# An antibody Fv against the C-terminal domain of anaphase-promoting complex subunit 2

The surface covered by this binder is largely helical, mixing methionines and aromatic side chains with polar ones, and extends onto adjoining loops and a little strand. It belongs to a protostome protein containing the anaphase-promoting complex subunit 2 C-terminal domain.

Target sequence: MFASQVFWSYILGMLTNLGGLSLDRIHSMLRMFALGGVSEAGECTRQQLRHFLEGKLREGQLICEDDLYKLP

Starting Fv: VH: QVQLVQSGGEVKKPGASVKVSCKASGYISEINIISWVRQAPGQGLEWMGWIDLGESTTKYAQKVQGRVSMTIDTHTSTANMELRSLRSDDTAVYYCAKLEIFLERFTVLLAIDVWGQGTTVTVSS VL: DVVMTQSPLSLPVTLGQPASISCRSSQSLLHNNGNNYVSWFQQRPGQSPRRLIYKASNRDSGVPDRFSGSGSGTDFTLKISRVEAEDVGVYYCMQGLQYPYTFGGGTKVEIK

The predicted pose of the binder on its target:
Amino acid sequence: MFASQVFWSYILGMLTNLGGLSLDRIHSMLRMFALGGVSEAGECTRQQLRHFLEGKLREGQLICEDDLYKLP
Amino acid sequence: QVQLVQSGGEVKKPGASVKVSCKASGYISEINIISWVRQAPGQGLEWMGWIDLGESTTKYAQKVQGRVSMTIDTHTSTANMELRSLRSDDTAVYYCAKLEIFLERFTVLLAIDVWGQGTTVTVSS
Amino acid sequence: DVVMTQSPLSLPVTLGQPASISCRSSQSLLHNNGNNYVSWFQQRPGQSPRRLIYKASNRDSGVPDRFSGSGSGTDFTLKISRVEAEDVGVYYCMQGLQYPYTFGGGTKVEIK
């Protein structure tokens, strides 16, 4: 269900182009990108996204400052 | 359709500051970004920076970093760009432009779709 | 920063004849998804820029079909098949692949 490689590609694009973003902003954009009603991205909960981002933090692929997720 | 209407032209002396406003009419959503681009007389277009409407976060071009501030007033749908410590080579037409965030296959991109009419700033002694 | 180099800087053309404008980037603008992130803008005298082409070859809504874009990687071309009087102005390429987004130096199209 949760296609982590696909979500990471979009999150990487967001952070590359927009800079630091909050959890809610990333979640909101992923939900908007799941247009079409049946997309797997539209089924990602805020908590699932938080858990995914925590994994990326532990792996060193993200940093978080002042509740904004950024690329290192 | 969104239209961007900018404040009027200004004449400034070196060392002063200028504030250019950019008011959006029509629908504007949280996924939009306002970008600022300038054009010196007889020269090409130069990116200055942008402000994300959803987070009010900014990115500035290195050439103007430290001298520029970009803000948004969501009540009035007005973006503002302030350039401080003006020099004669800051003489230019300043444009605001709307960037739309959109999904491409495996990435998120930005595209300029609407420009303001431009604001002439002249810096002379 | 990605450098965008346009040629020629000035392009006098005869009405009804074709025009061709070149843009070269210092890095590939081809994304792994198969798209090239180059836009072309037209700036008529005294006006703000207007987008003509996005993703190298896609014509924006309302743009006449005499305008076309092509190219991939680092080399891109804007063509006007039959220049009309209203086509006078300066044309810019812009890369939209990575921050900071950068413009070419411009090509001024004039009628001979």
């Amino acid at each position: 269900m949760f296609a982590s490689q696909v979500f990471w590609s979009y999150i990487l694009g967001m952070l590359t182009n927009l800079g630091g973003l909050s959890l809610d902003r990333i979640h909101s954009m992923l939900r908007m990108f799941a247009l079409g009603g049946v997309s797997e991205a539209g089924e990602c909960t805020r908590q699932q996204l938080r858990h995914f981002l925590e994994g990326k933090l532990r792996e060193g692929q993200l940093i978080c400052e002042d509740d904004l997720y950024k690329l290192p | 359709q969104v239209q961007l209407v900018q404040s009027g032209g200004e004449v400034k002396k070196p060392g002063a500051s200028v504030k250019v406003s950019c008011k959006a009419s029509g629908y504007i959503s949280e996924i939009n970004i306002i970008s600022w681009v300038r054009q010196a007389p007889g020269q090409g277009l130069e990116w200055m920076g942008w402000i994300d409407l959803g987070e009010s976060t900014t990115k500035y071009a290195q050439k103007v970093q430290g001298r520029v501030s970009m803000t948004i007033d969501t009540h009035t749908s007005t973006a503002n760009m302030e350039l401080r410590s003006l020099r004669s080579d800051d003489t230019a037409v300043y444009y605001c432009a709307k960037l739309e965030i959109f999904l491409e296959r495996f990435t998120v991109l930005l595209a300029i779709d609407v420009w303001g009419q431009g604001t002439t700033v002249t810096v002379s002694s | 920063d990605v450098v965008m180099t346009q040629s020629p800087l000035s392009l006098p053309v005869t009405l009804g004849q074709p025009a061709s404008i070149s843009c070269r980037s210092s890095q590939s603008l081809l994304h792994n998804n198969g798209n090239n992130y180059v836009s072309w803008f037209q700036q008529r005298p005294g006006q703000s820029p207007r987008r003509l082409i996005y993703k190298a070859s896609n014509r924006d809504s309302g743009v006449p079909d005499r305008f076309s874009g092509s190219g991939s990687g680092t080399d891109f071309t804007l063509k006007i098949s039959r220049v009309e009087a209203e086509d006078v102005g300066v044309y810019y390429c812009m890369q939209g692949l990575q921050y900071p987004y950068t413009f070419g130096g411009g090509t001024k199209v004039e009628i001979k």

All structures and binding changes here come from prediction, not measurement. Numbering runs sequentially along each chain. Binder residues are marked heavy or light, and all others are the target's. Each design modifies the running best, initially the starting Fv.

## 1. Heavy Arg105 and Leu110

This design has threonine in place of heavy Arg105 and phenylalanine in place of heavy Leu110, both in CDR-H3. The starting Fv cannot be placed reliably, so their contacts are unknown. Predicted binding holds. The placement remains uncertain, and neither replacement is kept.

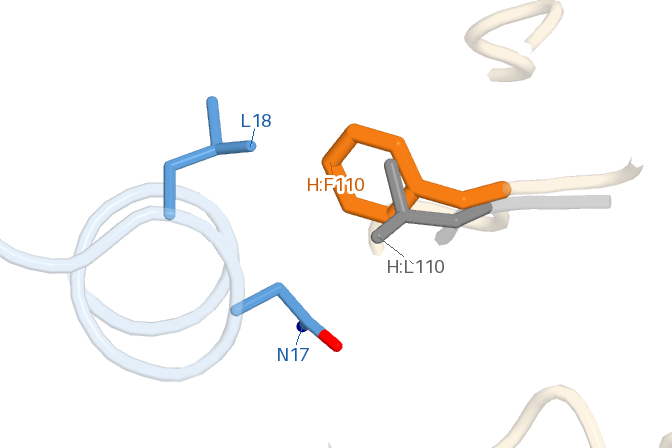
Phenylalanine (orange) in place of heavy Leu110 (gray), with target Asn17 and Leu18 (blue). Only one of the repeated predictions is pictured each time, with dashes for its possible hydrogen bonds; the text goes by what most predictions agree on, which may be fewer bonds.

## 2. Heavy Glu30 and Leu109

Lysine stands in place of heavy Glu30 (CDR-H1) and phenylalanine in place of heavy Leu109 (CDR-H3), neither having known contacts. The computed outcome is positive for binding, and both are carried forward. A defined pose emerges, in which the heavy Lys30 backbone hydrogen-bonds to Arg25 and heavy Phe109 grazes Asn17. Either replacement could be responsible.

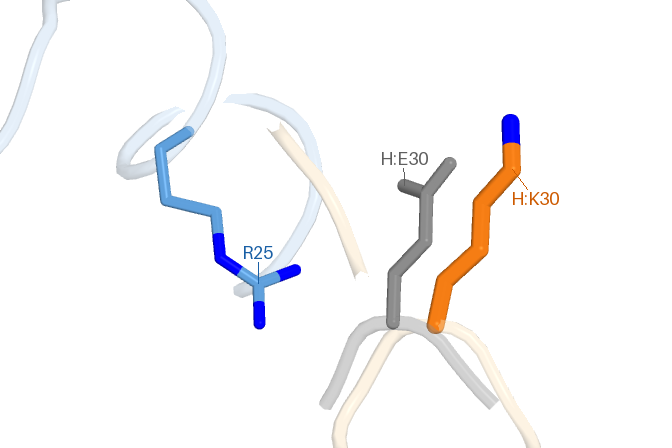
Lysine in place of heavy Glu30, with target Arg25.

## 3. Heavy Asp52 and light Tyr99

Glutamate goes in place of both heavy Asp52 (CDR-H2), which salt-bridges Arg25, and light Tyr99 (CDR-L3), which lies against Asn17, Leu18 and Gly19 and shares a backbone hydrogen bond with Thr16. The variant's predicted binding falls far below the running best. No dependable pose survives, perhaps because the longer acid misplaces the bridge, the aromatic packing disappears, or both.

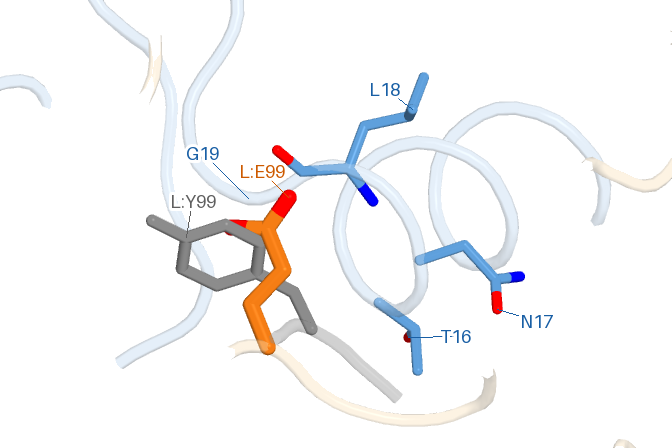
Glutamate in place of light Tyr99, overlaid on the earlier pose, with target Thr16 through Gly19.

## 4. Heavy Thr107 and light Gln98

Glutamine takes the place of heavy Thr107 (CDR-H3), which brushes Tyr10, Gly13 and Asn17, and glycine that of light Gln98 (CDR-L3), which rests on Thr16. So edited, the binder is expected to bind less strongly. Both new residues only skim the target, and heavy Lys59 and Ile101 lose contacts around Leu18 to Gly20, plausibly loosening that region.

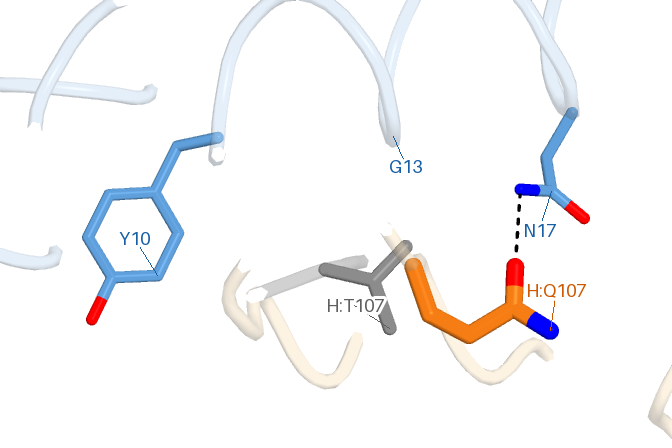
Glutamine in place of heavy Thr107, with target Tyr10, Gly13 and Asn17.

## 5. Heavy Ile31 and light Tyr99

This design puts phenylalanine in place of heavy Ile31 (CDR-H1), which contacts Met32, and serine in place of light Tyr99, which covers Asn17 through Gly19. Modelled binding worsens. The phenylalanine reaches Ser28, Met29 and Met32, but the serine scarcely meets Asn17. Losing the tyrosine's broad face may outweigh the added packing.

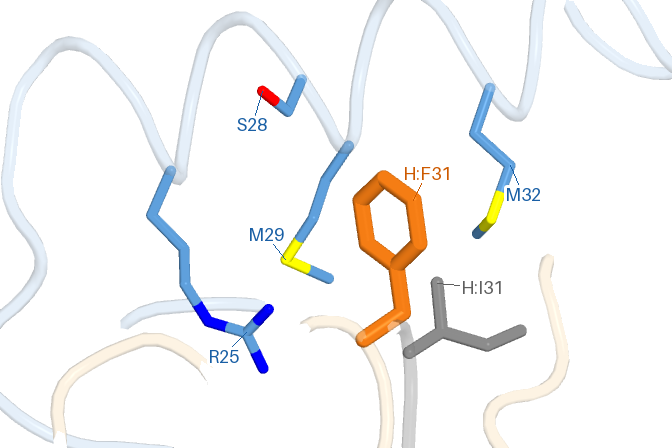
Phenylalanine in place of heavy Ile31, with target Arg25, Ser28, Met29 and Met32.

## 6. Heavy Lys30 and Glu55

Aspartate stands in place of heavy Lys30, whose backbone bonds to Arg25, and leucine in place of heavy Glu55 (CDR-H2), which hydrogen-bonds to Ser22 and leans on Arg25. The computed outcome is strongly negative, and the pose becomes uncertain. Leucine can neither accept a side-chain hydrogen bond nor complement arginine's charge, a likely cost, though not an isolated one.

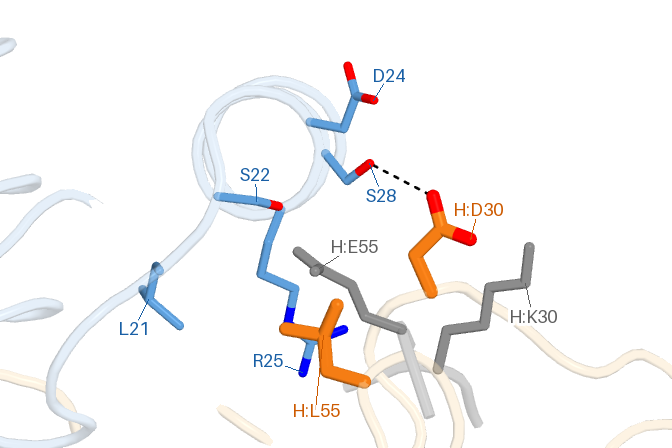
Leucine and aspartate in place of heavy Glu55 and Lys30, with target Ser22, Asp24 and Arg25.

## 7. Heavy Thr107 and Leu110

Leucine goes in place of the lightly engaged heavy Thr107, and methionine in place of heavy Leu110, which sits against Asn17 and Leu18. In predicted binding, the variant underperforms the running best. The leucine merely grazes Gly13 and Asn17, while the methionine retains only Leu18. Heavy Lys59 and Ile101 again lose contacts, suggesting a poorer local fit.

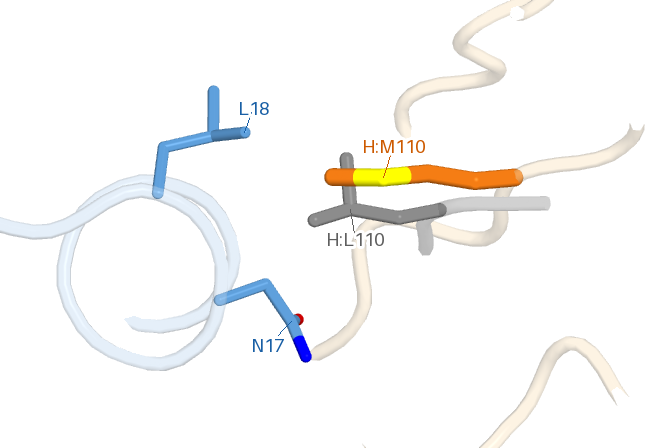
Methionine in place of heavy Leu110, with target Asn17 and Leu18.

## 8. Heavy Gly54 and Thr107

Aspartate takes the place of heavy Gly54 (CDR-H2), which skims Arg25, and glycine that of heavy Thr107, beside Tyr10, Gly13 and Asn17. With these replacements the binder is predicted to bind less strongly. Neither makes firm contact, and the pose shifts. Removing one glycine and adding another may alter the loops' preferred shapes.

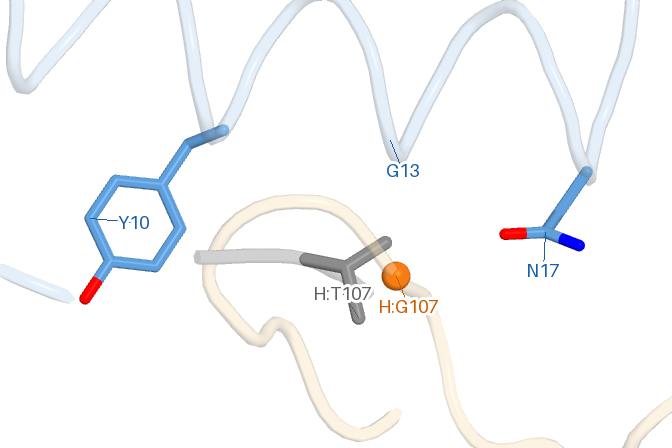
Glycine in place of heavy Thr107, with target Tyr10, Gly13 and Asn17.

## 9. Light Gly96 and Tyr101

CDR-L3 receives asparagine in place of light Gly96, which grazes Asn17, and leucine in place of light Tyr101, which lacks persistent target contact. Predicted binding improves, making this the running best. Neither position gains contacts, but heavy Phe106 now meets Tyr10, and heavy Val108 meets Asn17 and Leu18. The pair may act indirectly, by repositioning CDR-H3.

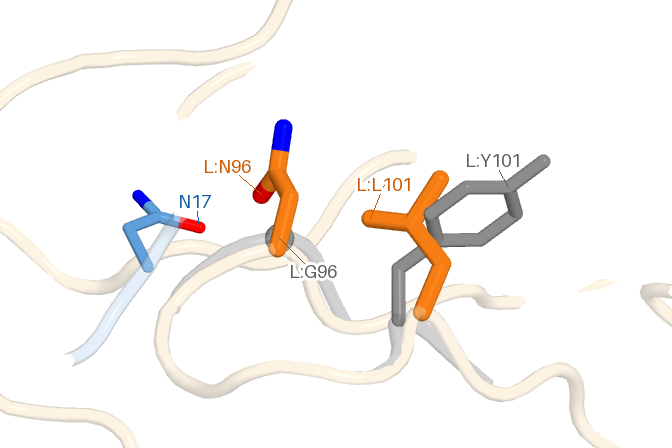
Asparagine and leucine in place of light Gly96 and Tyr101, with target Asn17.

## 10. Heavy Ile31 and Leu103

Valine stands in place of heavy Ile31, against Met32, and tyrosine in place of heavy Leu103 (CDR-H3), against Tyr10, Phe33 and Val38. The computed outcome is flat, and neither is retained. Valine keeps Met32, while tyrosine contacts Met29 and Phe33 and hydrogen-bonds to the Met29 backbone. Gains and losses appear to balance.

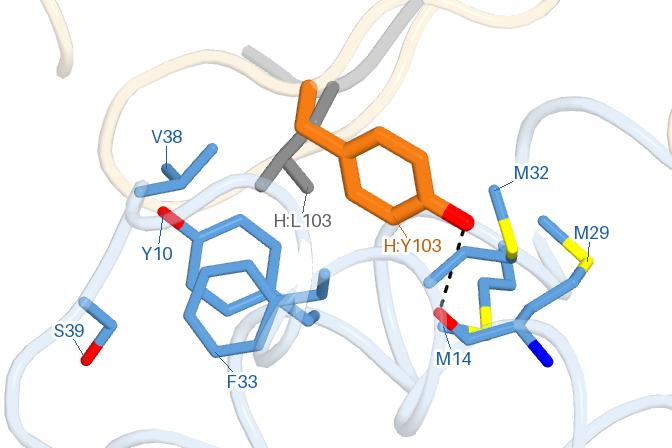
Tyrosine in place of heavy Leu103, with target Tyr10, Met29, Phe33 and Val38.

## 11. Heavy Lys59 and Phe109

Phenylalanine goes in place of heavy Lys59 (CDR-H2), which lies along Gly19 and Gly20 and bonds to the latter's backbone, and tyrosine in place of heavy Phe109, now without stable contact. Predicted binding parallels the running best, which stands. The tyrosine stays unengaged, and the phenylalanine exchanges the hydrogen bond for packing against Leu68, apparently an even trade.

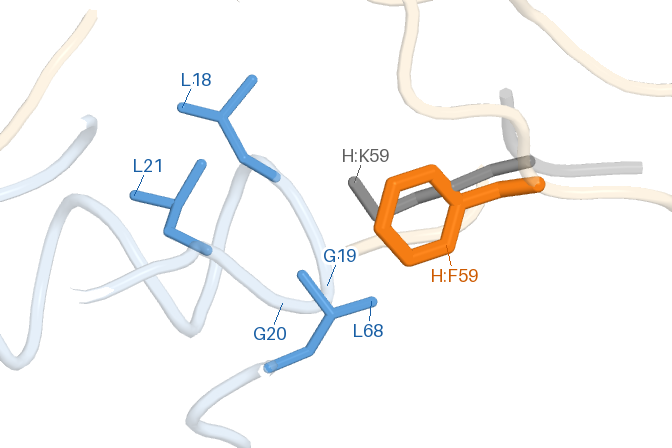
Phenylalanine in place of heavy Lys59, with target Gly19, Gly20 and Leu68.

## 12. Heavy Asn32 and Leu99

This design has leucine in place of heavy Asn32 (CDR-H1) and asparagine in place of heavy Leu99 (CDR-H3), neither of which consistently touches the target. So edited, the binder is predicted to bind far more strongly, and becomes the running best. The new residues also lack steady contacts, leaving no direct explanation. The loops may settle differently: heavy Ile31 gains Arg25 and Met29, and heavy Glu55 gains Leu21, although heavy Lys30 and Lys59 lose their hydrogen bonds.

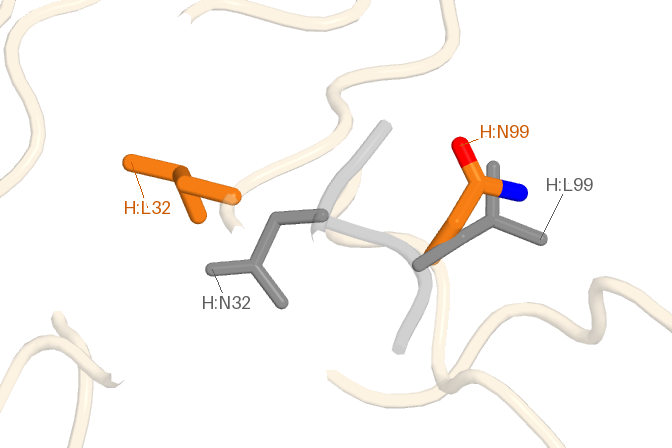
Leucine and asparagine in place of heavy Asn32 and Leu99, with the old binder overlaid on the new pose.

## 13. Heavy Lys30 and light Val38

Aspartate takes the place of heavy Lys30, now only brushing Arg25, and leucine that of light Val38 (CDR-L1), which has no lasting target contact. Modelled binding holds, and the running best is unchanged. Contacts stay the same, suggesting that charge at heavy position 30 matters little here.

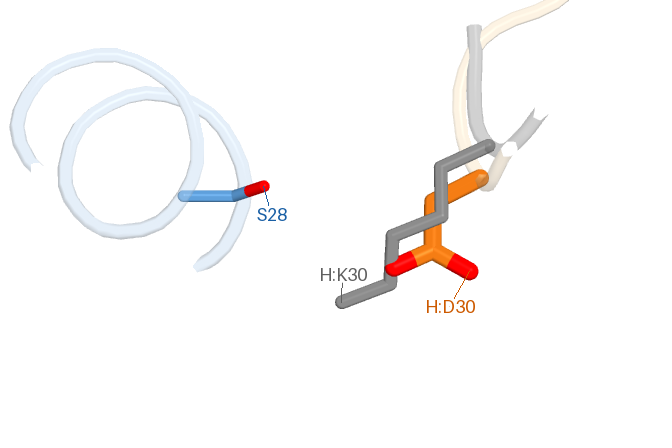
Aspartate in place of heavy Lys30, with target Ser28.

## 14. Heavy Lys30 and Thr107

Aspartate in place of heavy Lys30, beside Arg25, accompanies alanine in place of heavy Thr107, which now hydrogen-bonds to Asn17. The computed outcome is negative for binding. The aspartate skims Arg25 and Ser28, while the alanine loses the bond and grazes Gly13 and Phe33. Since design 13 tolerates the aspartate, the missing threonine is the likelier cause.

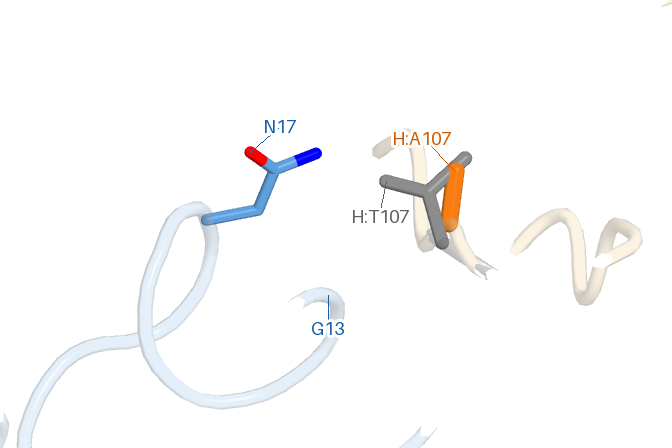
Alanine in place of heavy Thr107, with target Gly13 and Asn17.

## 15. Heavy Trp50 and Leu110

Tyrosine stands in place of heavy Trp50 (CDR-H2) and lysine in place of heavy Leu110, both of which press against Leu18. In predicted binding, the variant greatly underperforms the running best. The tyrosine hardly reaches Leu18, the lysine bonds to Asn17 instead, and the shifted pose lacks the salt bridge from heavy Glu55 to Arg25. Lost hydrophobic cover over Leu18 is a plausible cause.

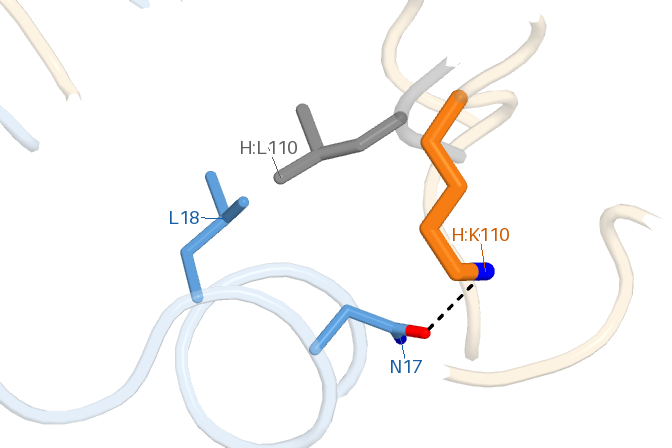
Lysine in place of heavy Leu110, with target Asn17 and Leu18.

## What the predictions favor

Design 12 is the best overall, with predicted binding far above the start. It carries heavy Lys30, Leu32, Asn99 and Phe109, and light Asn96 and Leu101.

Final Fv: VH: QVQLVQSGGEVKKPGASVKVSCKASGYISKILIISWVRQAPGQGLEWMGWIDLGESTTKYAQKVQGRVSMTIDTHTSTANMELRSLRSDDTAVYYCAKNEIFLERFTVFLAIDVWGQGTTVTVSS VL: DVVMTQSPLSLPVTLGQPASISCRSSQSLLHNNGNNYVSWFQQRPGQSPRRLIYKASNRDSGVPDRFSGSGSGTDFTLKISRVEAEDVGVYYCMQNLQYPLTFGGGTKVEIK

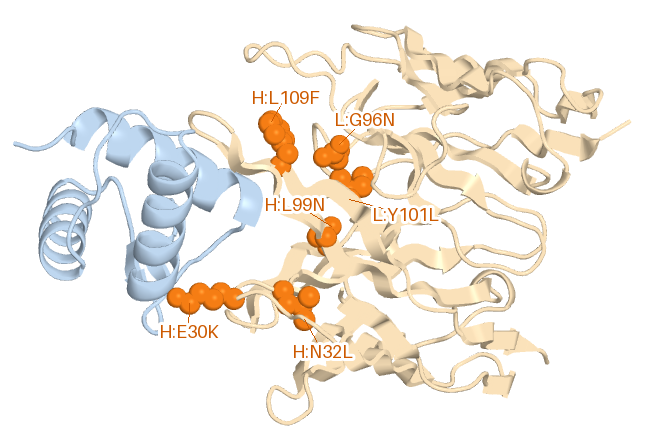
The final complex, with the target pale blue, the binder pale orange and side chains differing from the start as orange spheres.

The predictions favor hydrophobic cover of Leu18 by heavy Trp50, Val108 and Leu110, and of the Met29, Met32 and Phe33 patch by heavy Ile31 and Leu103, with aromatic heavy Phe106 against Ser9 and Tyr10. Charges are paired: acidic heavy Asp52 and Glu55 meet Arg25, and heavy Arg105 meets Glu40. Asn17 takes hydrogen bonds from heavy Thr107, the heavy Val108 backbone and light Tyr99.

Although paired replacements limit attribution, the predictions argue against altering the acids at Arg25, putting charge beside Leu18, removing the light Tyr99 ring, or replacing the small, hydroxyl-bearing heavy Thr107. They favor preserving these side chains while varying neighboring loop positions that make little target contact themselves.